# Editing a minibinder against a HigA family antitoxin

The target was a HigA family addiction module antitoxin from Comamonadaceae, possibly a single domain of it: MTALHTPPHPGEVLREYLPVDMSVTEVALRIGVSRQAFSKLLNGKAGVSAEMACRLASALQTRAEFWLSLQQAFDLWQVRQSGLPKVQRLAGLAKQ

The starting design was a minibinder of 90 residues: MIIIFFEGKEKRIKSYEPLVNEINKAVKKGKPLMITIELENGTVVNIFRAKKKLYYIITTKNGEISAYYSPDEEEALRKLYEHIYEASKQ

Modelled complex:
Amino acid sequence: MTALHTPPHPGEVLREYLPVDMSVTEVALRIGVSRQAFSKLLNGKAGVSAEMACRLASALQTRAEFWLSLQQAFDLWQVRQSGLPKVQRLAGLAKQ
Amino acid sequence: MIIIFFEGKEKRIKSYEPLVNEINKAVKKGKPLMITIELENGTVVNIFRAKKKLYYIITTKNGEISAYYSPDEEEALRKLYEHIYEASKQ
């Protein structure tokens, strides 16, 4: 078992929980978002916003925070994987 | 009080052993598996299947995140329960 693998993009998880007999267009219509916005999420080209998380929570009977935690885990992993530029501490700048 | 959210329903659970029983029941029901647990100390655990693997994400109240998975669900559950126990002590 590996503890620090790439977390899946929320869109990858979402794809596995959609009805197999329902088109992307029909799902988007039912949850009240544009097909383009929904397709971008499913393809990993957009993240889950708070509004989208609430819509998914209602549609799939989850907590909205479930989707947001997936997004957070993925985003942090992505940044950490790519390596950050050196960042200076801000201590001593606020009080002069 | 521990809160488990599964299939649109919330249950309030007082201790570790009933929580483990609820998780085991949910895992055995099959898909979909999307569970959220809130521990008393503010730690949140999200459990789900994707790509034939069981994943879980532990988020502490100060924002630290750990993500885990295993193709062997029994091993994944054992490690999950260890992490939940350790998190609940904090």

The binder's strands and loops lay against a largely helical site. Target Val13, Tyr17, Leu60, Phe66, Trp67, Leu70 and Ala73 supplied nonpolar surface, with Glu12 and Glu16 nearby. Target loops contributed His5, Pro7 and Pro8, along with Gln61, Thr62 and Arg63.

All structures and effects on binding described here were predicted by computation, not measured. Each mutant was compared with the parent, meaning the best design at that point. Edited residues always belong to the binder.

## Phe48→Ser and Ile65→Ser

Phe48, on strand 4, rested against target Pro8, Val13, Phe66 and Leu70, while Ile65, on strand 6, met target Gln72, Ala73 and Leu76. With serine at both positions, the mutant was expected to be a much weaker binder and was dropped. It could not be placed reliably on the target. Small polar side chains probably left the nonpolar surface uncovered, though neither edit was tested alone.

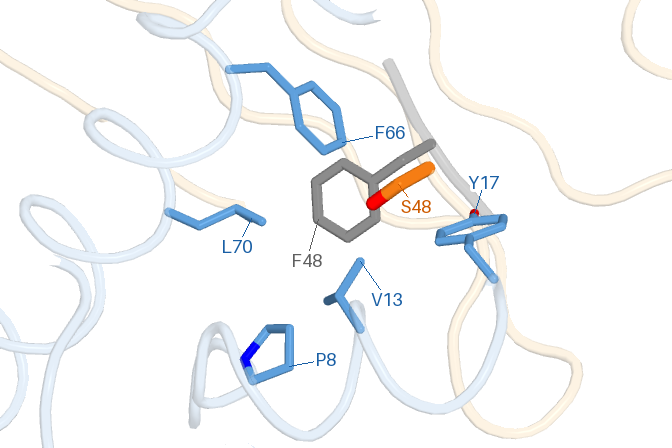
Phe48→Ser near target Pro8, Val13, Phe66 and Leu70, with the old side chain gray, the new one orange and target residues blue. Here and below, any dashes link polar atoms that lie close in one sampled model; a bond that most other predictions lack is treated as absent in the text.

## Phe5→Glu

Phe5, on strand 1, lay against target Arg63. A weaker binder was expected from glutamate here, and the parent stayed. Glu5 still touched Arg63 and even formed a salt bridge with it. An exposed ion pair must compete with water, and it may have been worth less than the broad face of an aromatic ring.

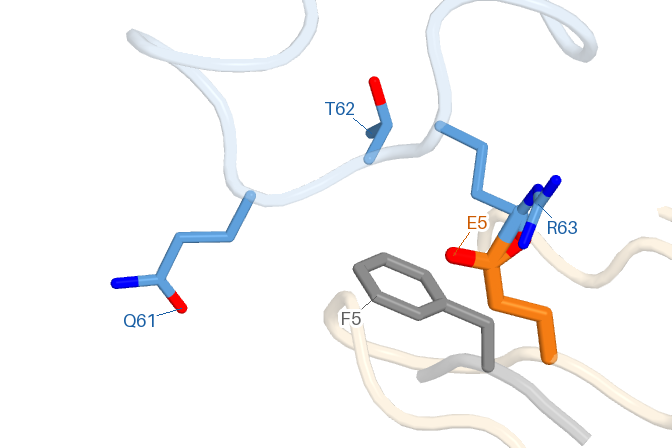
Phe5→Glu beside target Gln61, Thr62 and Arg63.

## Tyr16→Ile

Tyr16, in the binder's first helix, had no lasting contact with the target. The isoleucine mutant was expected to bind about as well as the parent and was not kept. Ile16 also stayed clear of the interface, which probably explains the indifference.

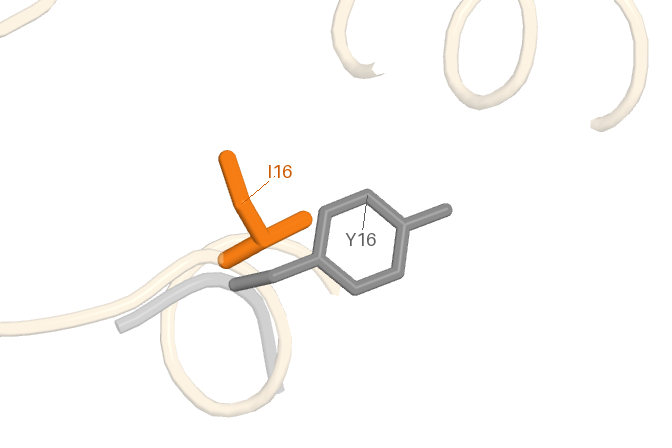
Tyr16→Ile, with no target residue near enough to draw.

## Lys79→Pro

Lys79 sat in the binder's second helix and did not regularly touch the target. Proline left the expected binding essentially unchanged, so the parent remained. Pro79 formed no steady contact either. Proline tends to disrupt helices, however, and this result says little about the stability of the fold.

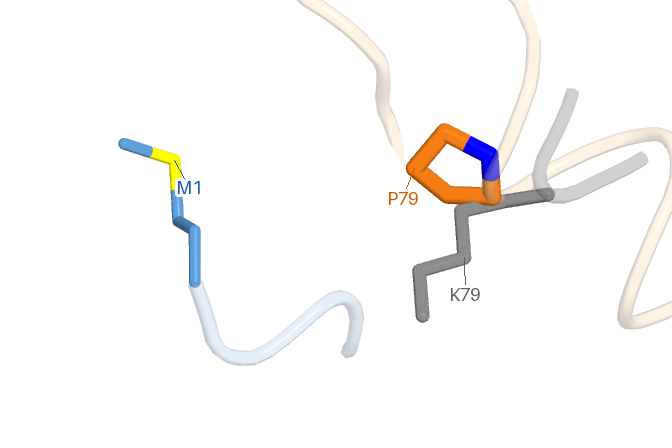
Lys79→Pro with target Met1.

## Pro32→Leu and Ala67→Leu

Pro32, in a loop, leaned on target Tyr17, and Ala67, on strand 6, only grazed target Ala3 and Leu4. The double mutant was expected to be a much stronger binder and became the parent.

Leu32 kept the contact with Tyr17, while Leu67 reached target Pro7 and Ala73. Binder Lys53 and Tyr55 also engaged target His5, and binder Ile57 met target Ser69. The larger side chain at 67 plausibly filled a nonpolar gap, but removing the proline may also have freed the loop, so the credit belongs to the pair.

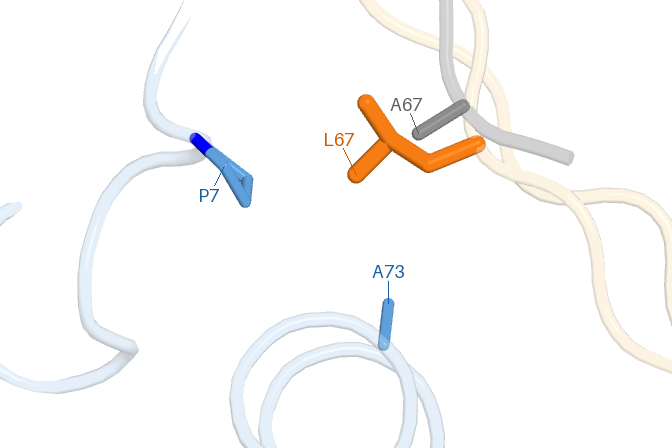
Ala67→Leu with target Pro7 and Ala73.

## Arg49→His

Arg49, on strand 4, hydrogen-bonded to target Tyr17 through its backbone. Histidine was expected to make a far weaker binder and was discarded. The backbone bond survived, binder Leu32 gained a contact with target Glu16, and binder Lys53 left target His5. These small changes do not explain so large a loss.

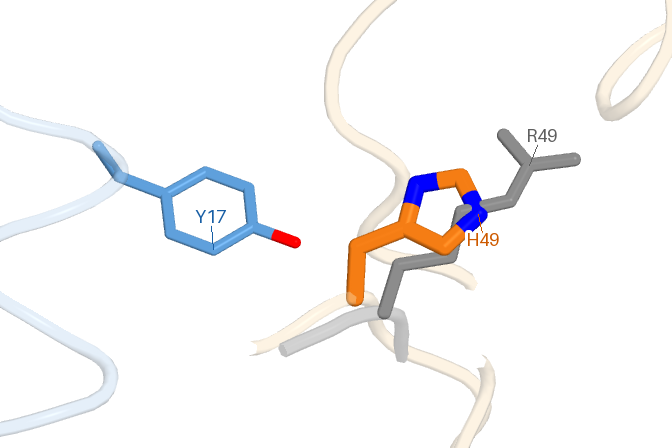
Arg49→His beside target Tyr17.

## Met34→Ala

Met34, on strand 3, lay among target Tyr17, Thr62, Phe66 and Trp67. The alanine mutant was expected to be a stronger binder, and it replaced the parent.

Ala34 touched only Phe66, but the preceding loop rearranged. Binder Leu33 now nestled against target Tyr17, Leu60, Thr62, Phe66 and Trp67. Its backbone hydrogen bond to Tyr17 passed to binder Leu32, and binder Lys31 settled against that ring. Removing the methionine apparently made room for a better-fitting neighbor, outweighing a lost hydrogen bond between binder Asn46 and target Ser69.

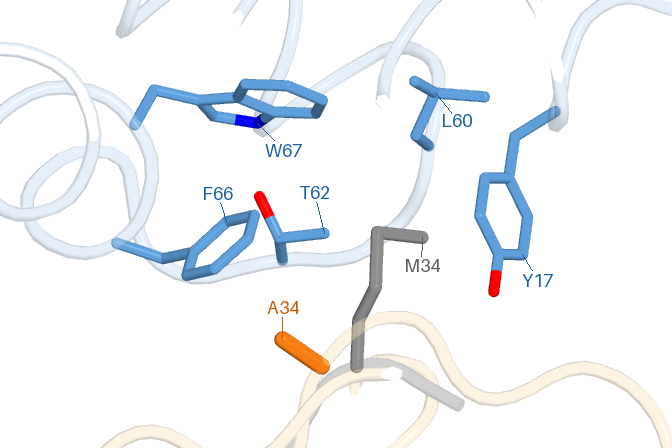
Met34→Ala among target Tyr17, Leu60, Thr62, Phe66 and Trp67.

## Tyr69→Phe

Tyr69, on strand 6, rested on target His5. Without its hydroxyl group, the design was expected to be a much weaker binder, and the parent was retained. Phe69 still touched His5, but the loop at binder positions 31–33 slipped back toward its earlier arrangement, with Leu33 no longer lying against target Tyr17. A polar tip may matter at 69, although the local contacts do not account for the loss.

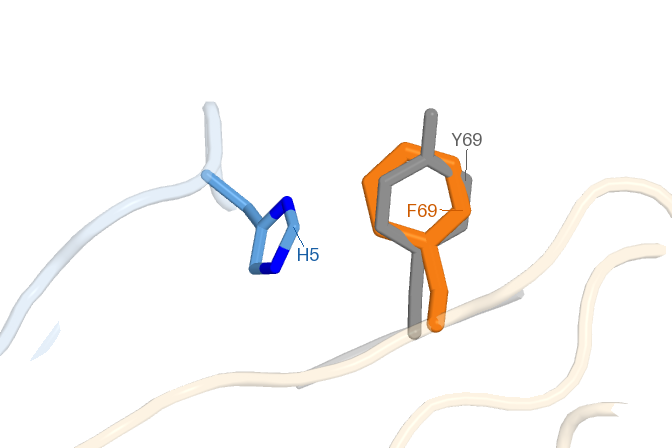
Tyr69→Phe against target His5.

## Lys31→Arg and Lys51→Ser

Lys31 touched target Tyr17 and hydrogen-bonded to the backbone of target Glu16. Lys51, in another loop, formed a salt bridge with target Glu12 and a backbone hydrogen bond to Glu16. Together the edits were expected to give a far weaker binder and were set aside.

Arg31 hardly reached Glu16. Ser51 kept the backbone bond but offered Glu12 only a neutral hydrogen bond, and binder Leu33 withdrew from target Tyr17 and Leu60. Either the lost charge pairing or the disturbed loop could have been responsible.

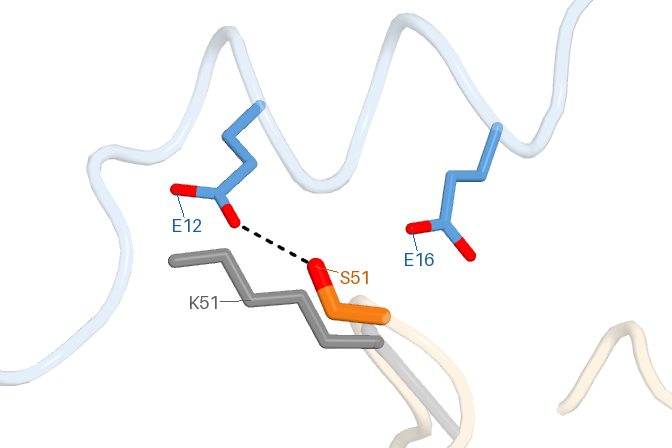
Lys51→Ser near target Glu12 and Glu16.

## Phe5→Ser

In the current parent, Phe5 spanned target Gln61, Thr62 and Arg63. Serine was expected to produce a much weaker binder and was not adopted. Ser5 reached only Arg63, and the binder's 31–33 loop again slipped back. As with glutamate, the result suggested that this target loop favored the coverage of a large ring.

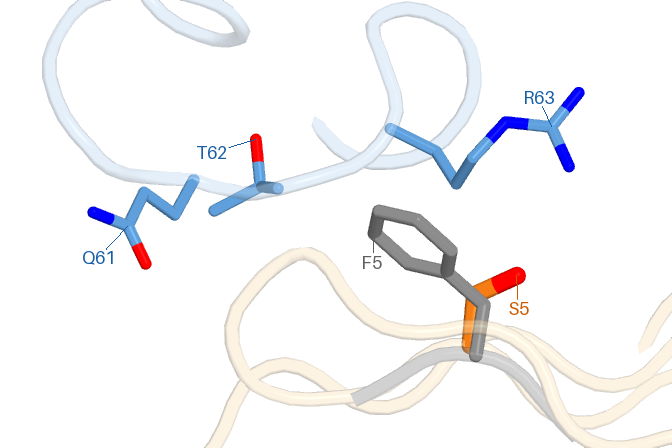
Phe5→Ser beside target Gln61, Thr62 and Arg63.

## Tyr69→Glu

Tyr69, still lying against target His5, was next changed to glutamate. This mutant was expected to be neither a stronger nor a weaker binder to any clear degree, and the parent stood. Glu69 kept the contact and added a hydrogen bond to His5. Tyrosine and glutamate both end in oxygen, which phenylalanine lacks, so polarity may count for more here than aromaticity.

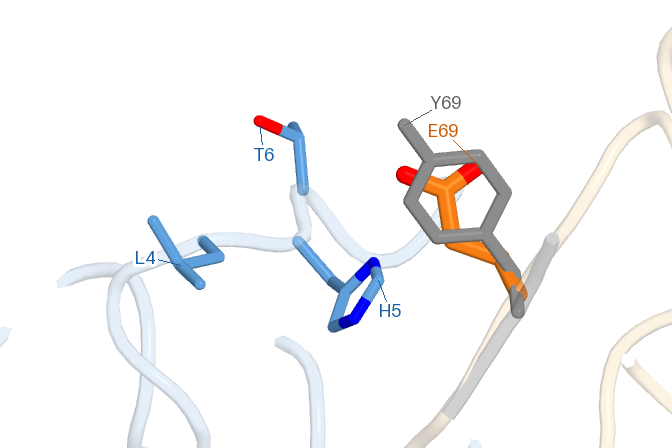
Tyr69→Glu near target Leu4, His5 and Thr6.

## Leu33→Ser and Ile65→Met

Leu33 occupied the patch formed by target Tyr17, Leu60, Thr62, Phe66 and Trp67, and Ile65 now touched target Ser69, Gln72 and Ala73. A far weaker binder was expected, so both edits were dropped.

Met65 kept the same partners, whereas Ser33 merely brushed the patch. Binder Phe48 also lost target Pro8, and binder Arg49 lost its bond to Tyr17. Emptying the patch seems the likelier cause, though the edits were not separated.

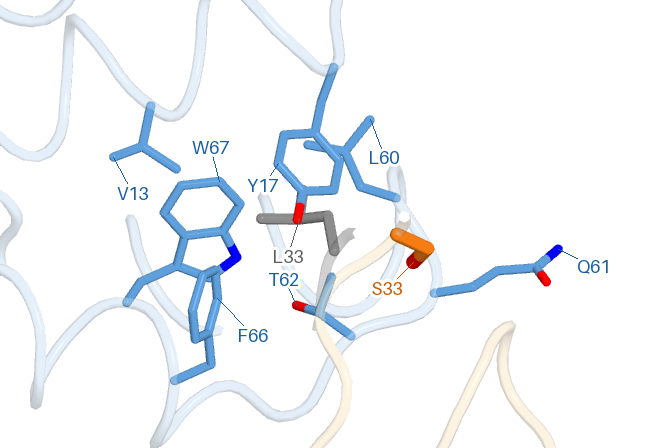
Leu33→Ser among target Tyr17, Leu60, Thr62, Phe66 and Trp67.

## Ile3→Gly and Phe48→Tyr

Ile3, on strand 1, made only glancing contact with target Arg63, while Phe48 covered target Pro8, Val13, Phe66 and Leu70. The mutant was expected to be a weaker binder and was not carried forward.

Gly3 had no steady partner, Tyr48 lost Pro8, and the binder's 31–33 loop slipped back. A hydroxyl may be awkward in such nonpolar surroundings, but glycine could also have loosened its strand.

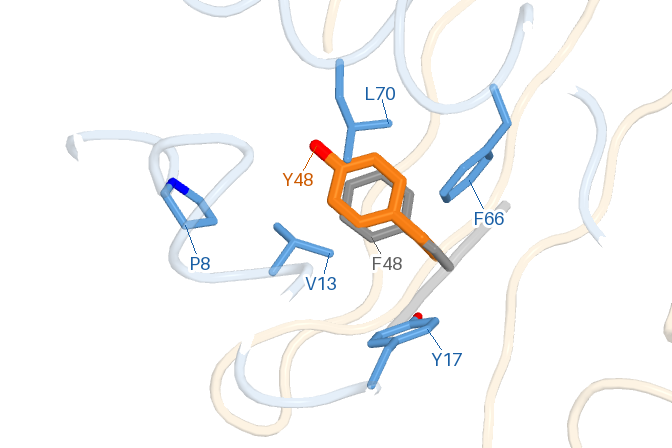
Phe48→Tyr among target Pro8, Val13, Phe66 and Leu70.

## Ile3→Trp and Leu33→Ile

Ile3, at the fringe of target Arg63, became tryptophan, and Leu33, in the patch around target Tyr17 and Trp67, became isoleucine. The parent was kept, since this combination was expected to be a much weaker binder.

Trp3 found no lasting contact. Ile33 made a backbone hydrogen bond to Tyr17 but no longer filled the patch. Isoleucine branches closer to the backbone than leucine, so shape may have mattered as much as hydrophobicity, although an effect of Trp3 cannot be excluded.

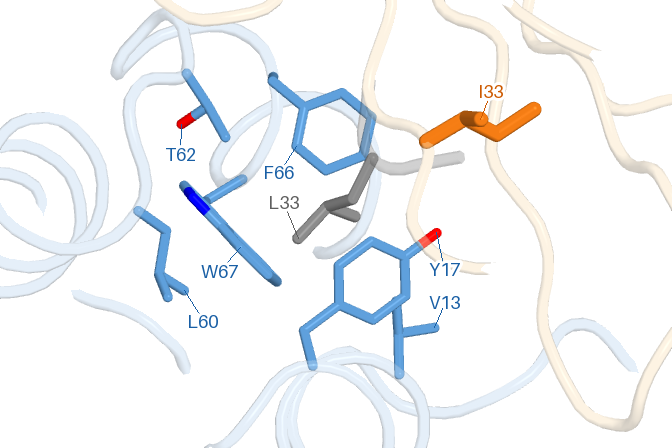
Leu33→Ile near target Tyr17, Leu60, Phe66 and Trp67.

## Gly8→Asn

Gly8, in a loop, shared a backbone-to-backbone hydrogen bond with target Gln61. With asparagine, the design was expected to be a far weaker binder and was abandoned. The bond disappeared, the binder shifted on the target, and the salt bridge between binder Glu10 and target Arg63 broke. Glycine probably allowed a close approach or a backbone conformation that a side chain hindered.

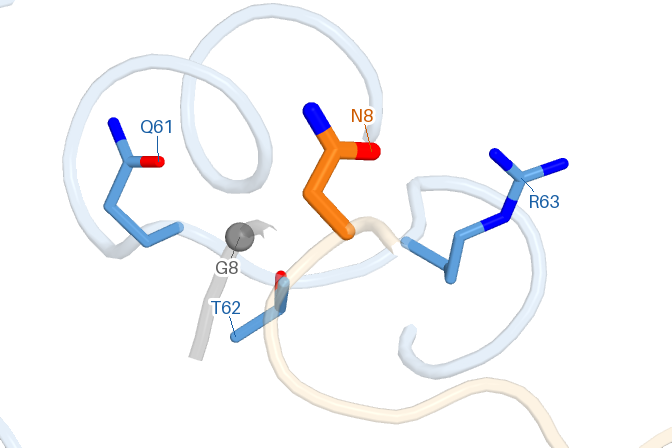
Gly8→Asn beside target Gln61, Thr62 and Arg63.

## Phe5→Gln and Lys31→Ser

Phe5 covered target Gln61, Thr62 and Arg63, and Lys31 engaged target Glu16 and Tyr17. Replacing both was expected to yield a much weaker binder, leaving the parent in place. Gln5 touched only Arg63, Ser31 had no steady contact, and binder Leu33 drew away from target Tyr17 and Leu60. The loss fitted the earlier polar replacements of Phe5, though either edit could have contributed.

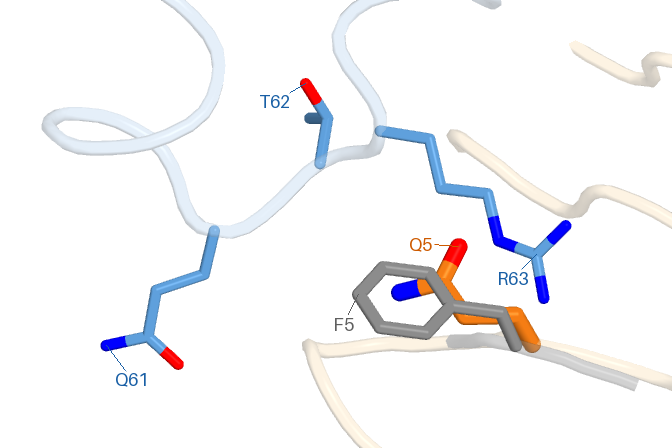
Phe5→Gln beside target Gln61, Thr62 and Arg63.

## Ile65→Val

Ile65 lay against target Ser69, Gln72 and Ala73. The valine mutant was expected to be about as strong a binder as the parent, which was retained. Val65 lost Ser69 but kept the other partners, and the backbone of binder Gly63 gained a hydrogen bond to Gln72. A slightly smaller branched side chain apparently sufficed.

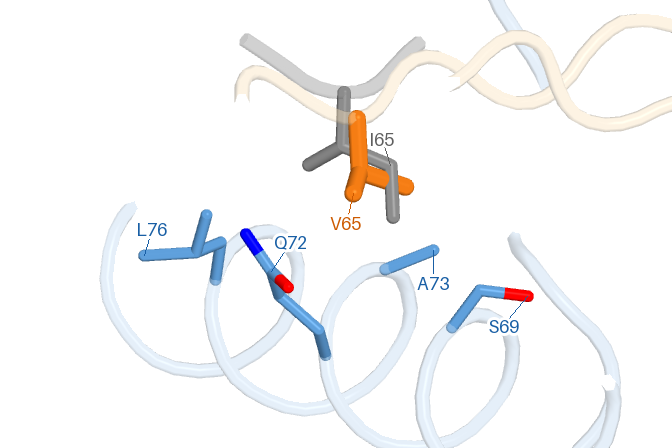
Ile65→Val near target Ser69, Gln72, Ala73 and Leu76.

## Leu67→Phe

Leu67 sat against target Pro7 and Ala73. Phenylalanine was expected to make a weaker binder and was not kept. Phe67 lay along target Thr6, Pro7 and Pro8 and lost Ala73. The rigid ring may have been too bulky to bridge the target's loop and helix as leucine did.

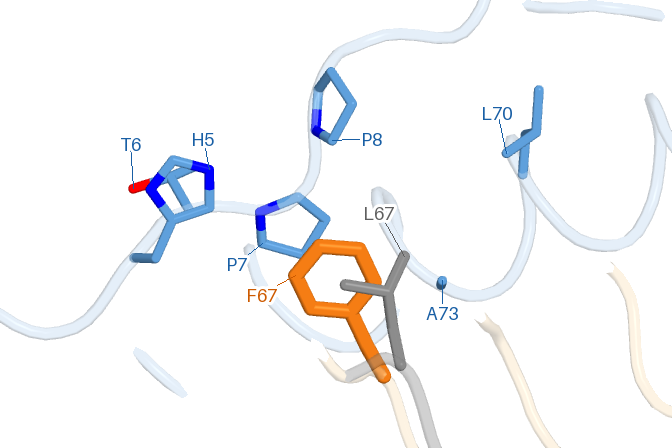
Leu67→Phe near target Thr6, Pro7, Pro8 and Ala73.

## What this target wants from a binder

The best design carried Pro32→Leu, Met34→Ala and Ala67→Leu. It had a confidently modelled interface and was expected to be a much stronger binder than the starting design.

Its sequence was: MIIIFFEGKEKRIKSYEPLVNEINKAVKKGKLLAITIELENGTVVNIFRAKKKLYYIITTKNGEISLYYSPDEEEALRKLYEHIYEASKQ

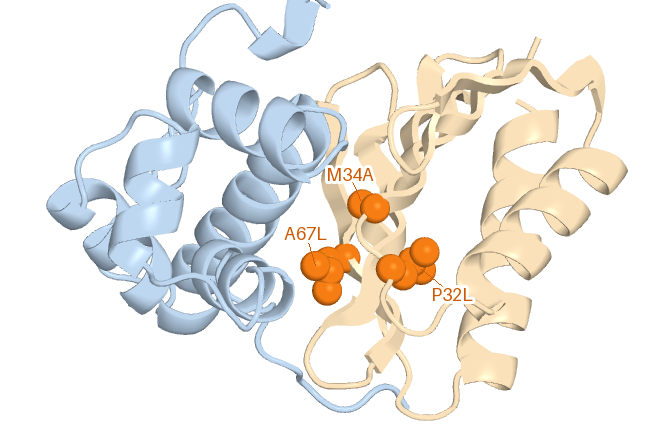
The final complex, with the target pale blue, the binder pale orange and side chains that differ from the start as orange spheres.

The predictions favored well-fitted nonpolar side chains at the center of the interface. Binder Leu33 filled the patch around target Tyr17, Phe66 and Trp67, apparently given room by the small Ala34. Binder Phe48 covered target Pro8, Val13, Phe66 and Leu70, and binder Leu67 bridged target Pro7 and Ala73. Either isoleucine or valine served at 65. Support for Leu33 and Phe48 came from their contacts and from paired edits, and Leu32 was never assessed alone.

Around the rim, the predictions favored binder Phe5 and Gly8 against the target's Gln61–Arg63 loop, and a polar-tipped residue at 69 beside target His5. They also favored keeping Arg49, for unclear reasons, and, more tentatively, Lys31 and Lys51 near target Glu16 and Glu12.

The predictions argued against polar replacements for the packing residues at 5, 33 and 48, asparagine at 8, and phenylalanine at 67 or 69. Many of the mutants expected to bind more weakly also pulled binder Leu33 away from target Tyr17, even when edited elsewhere, so that loop deserves inspection after any change.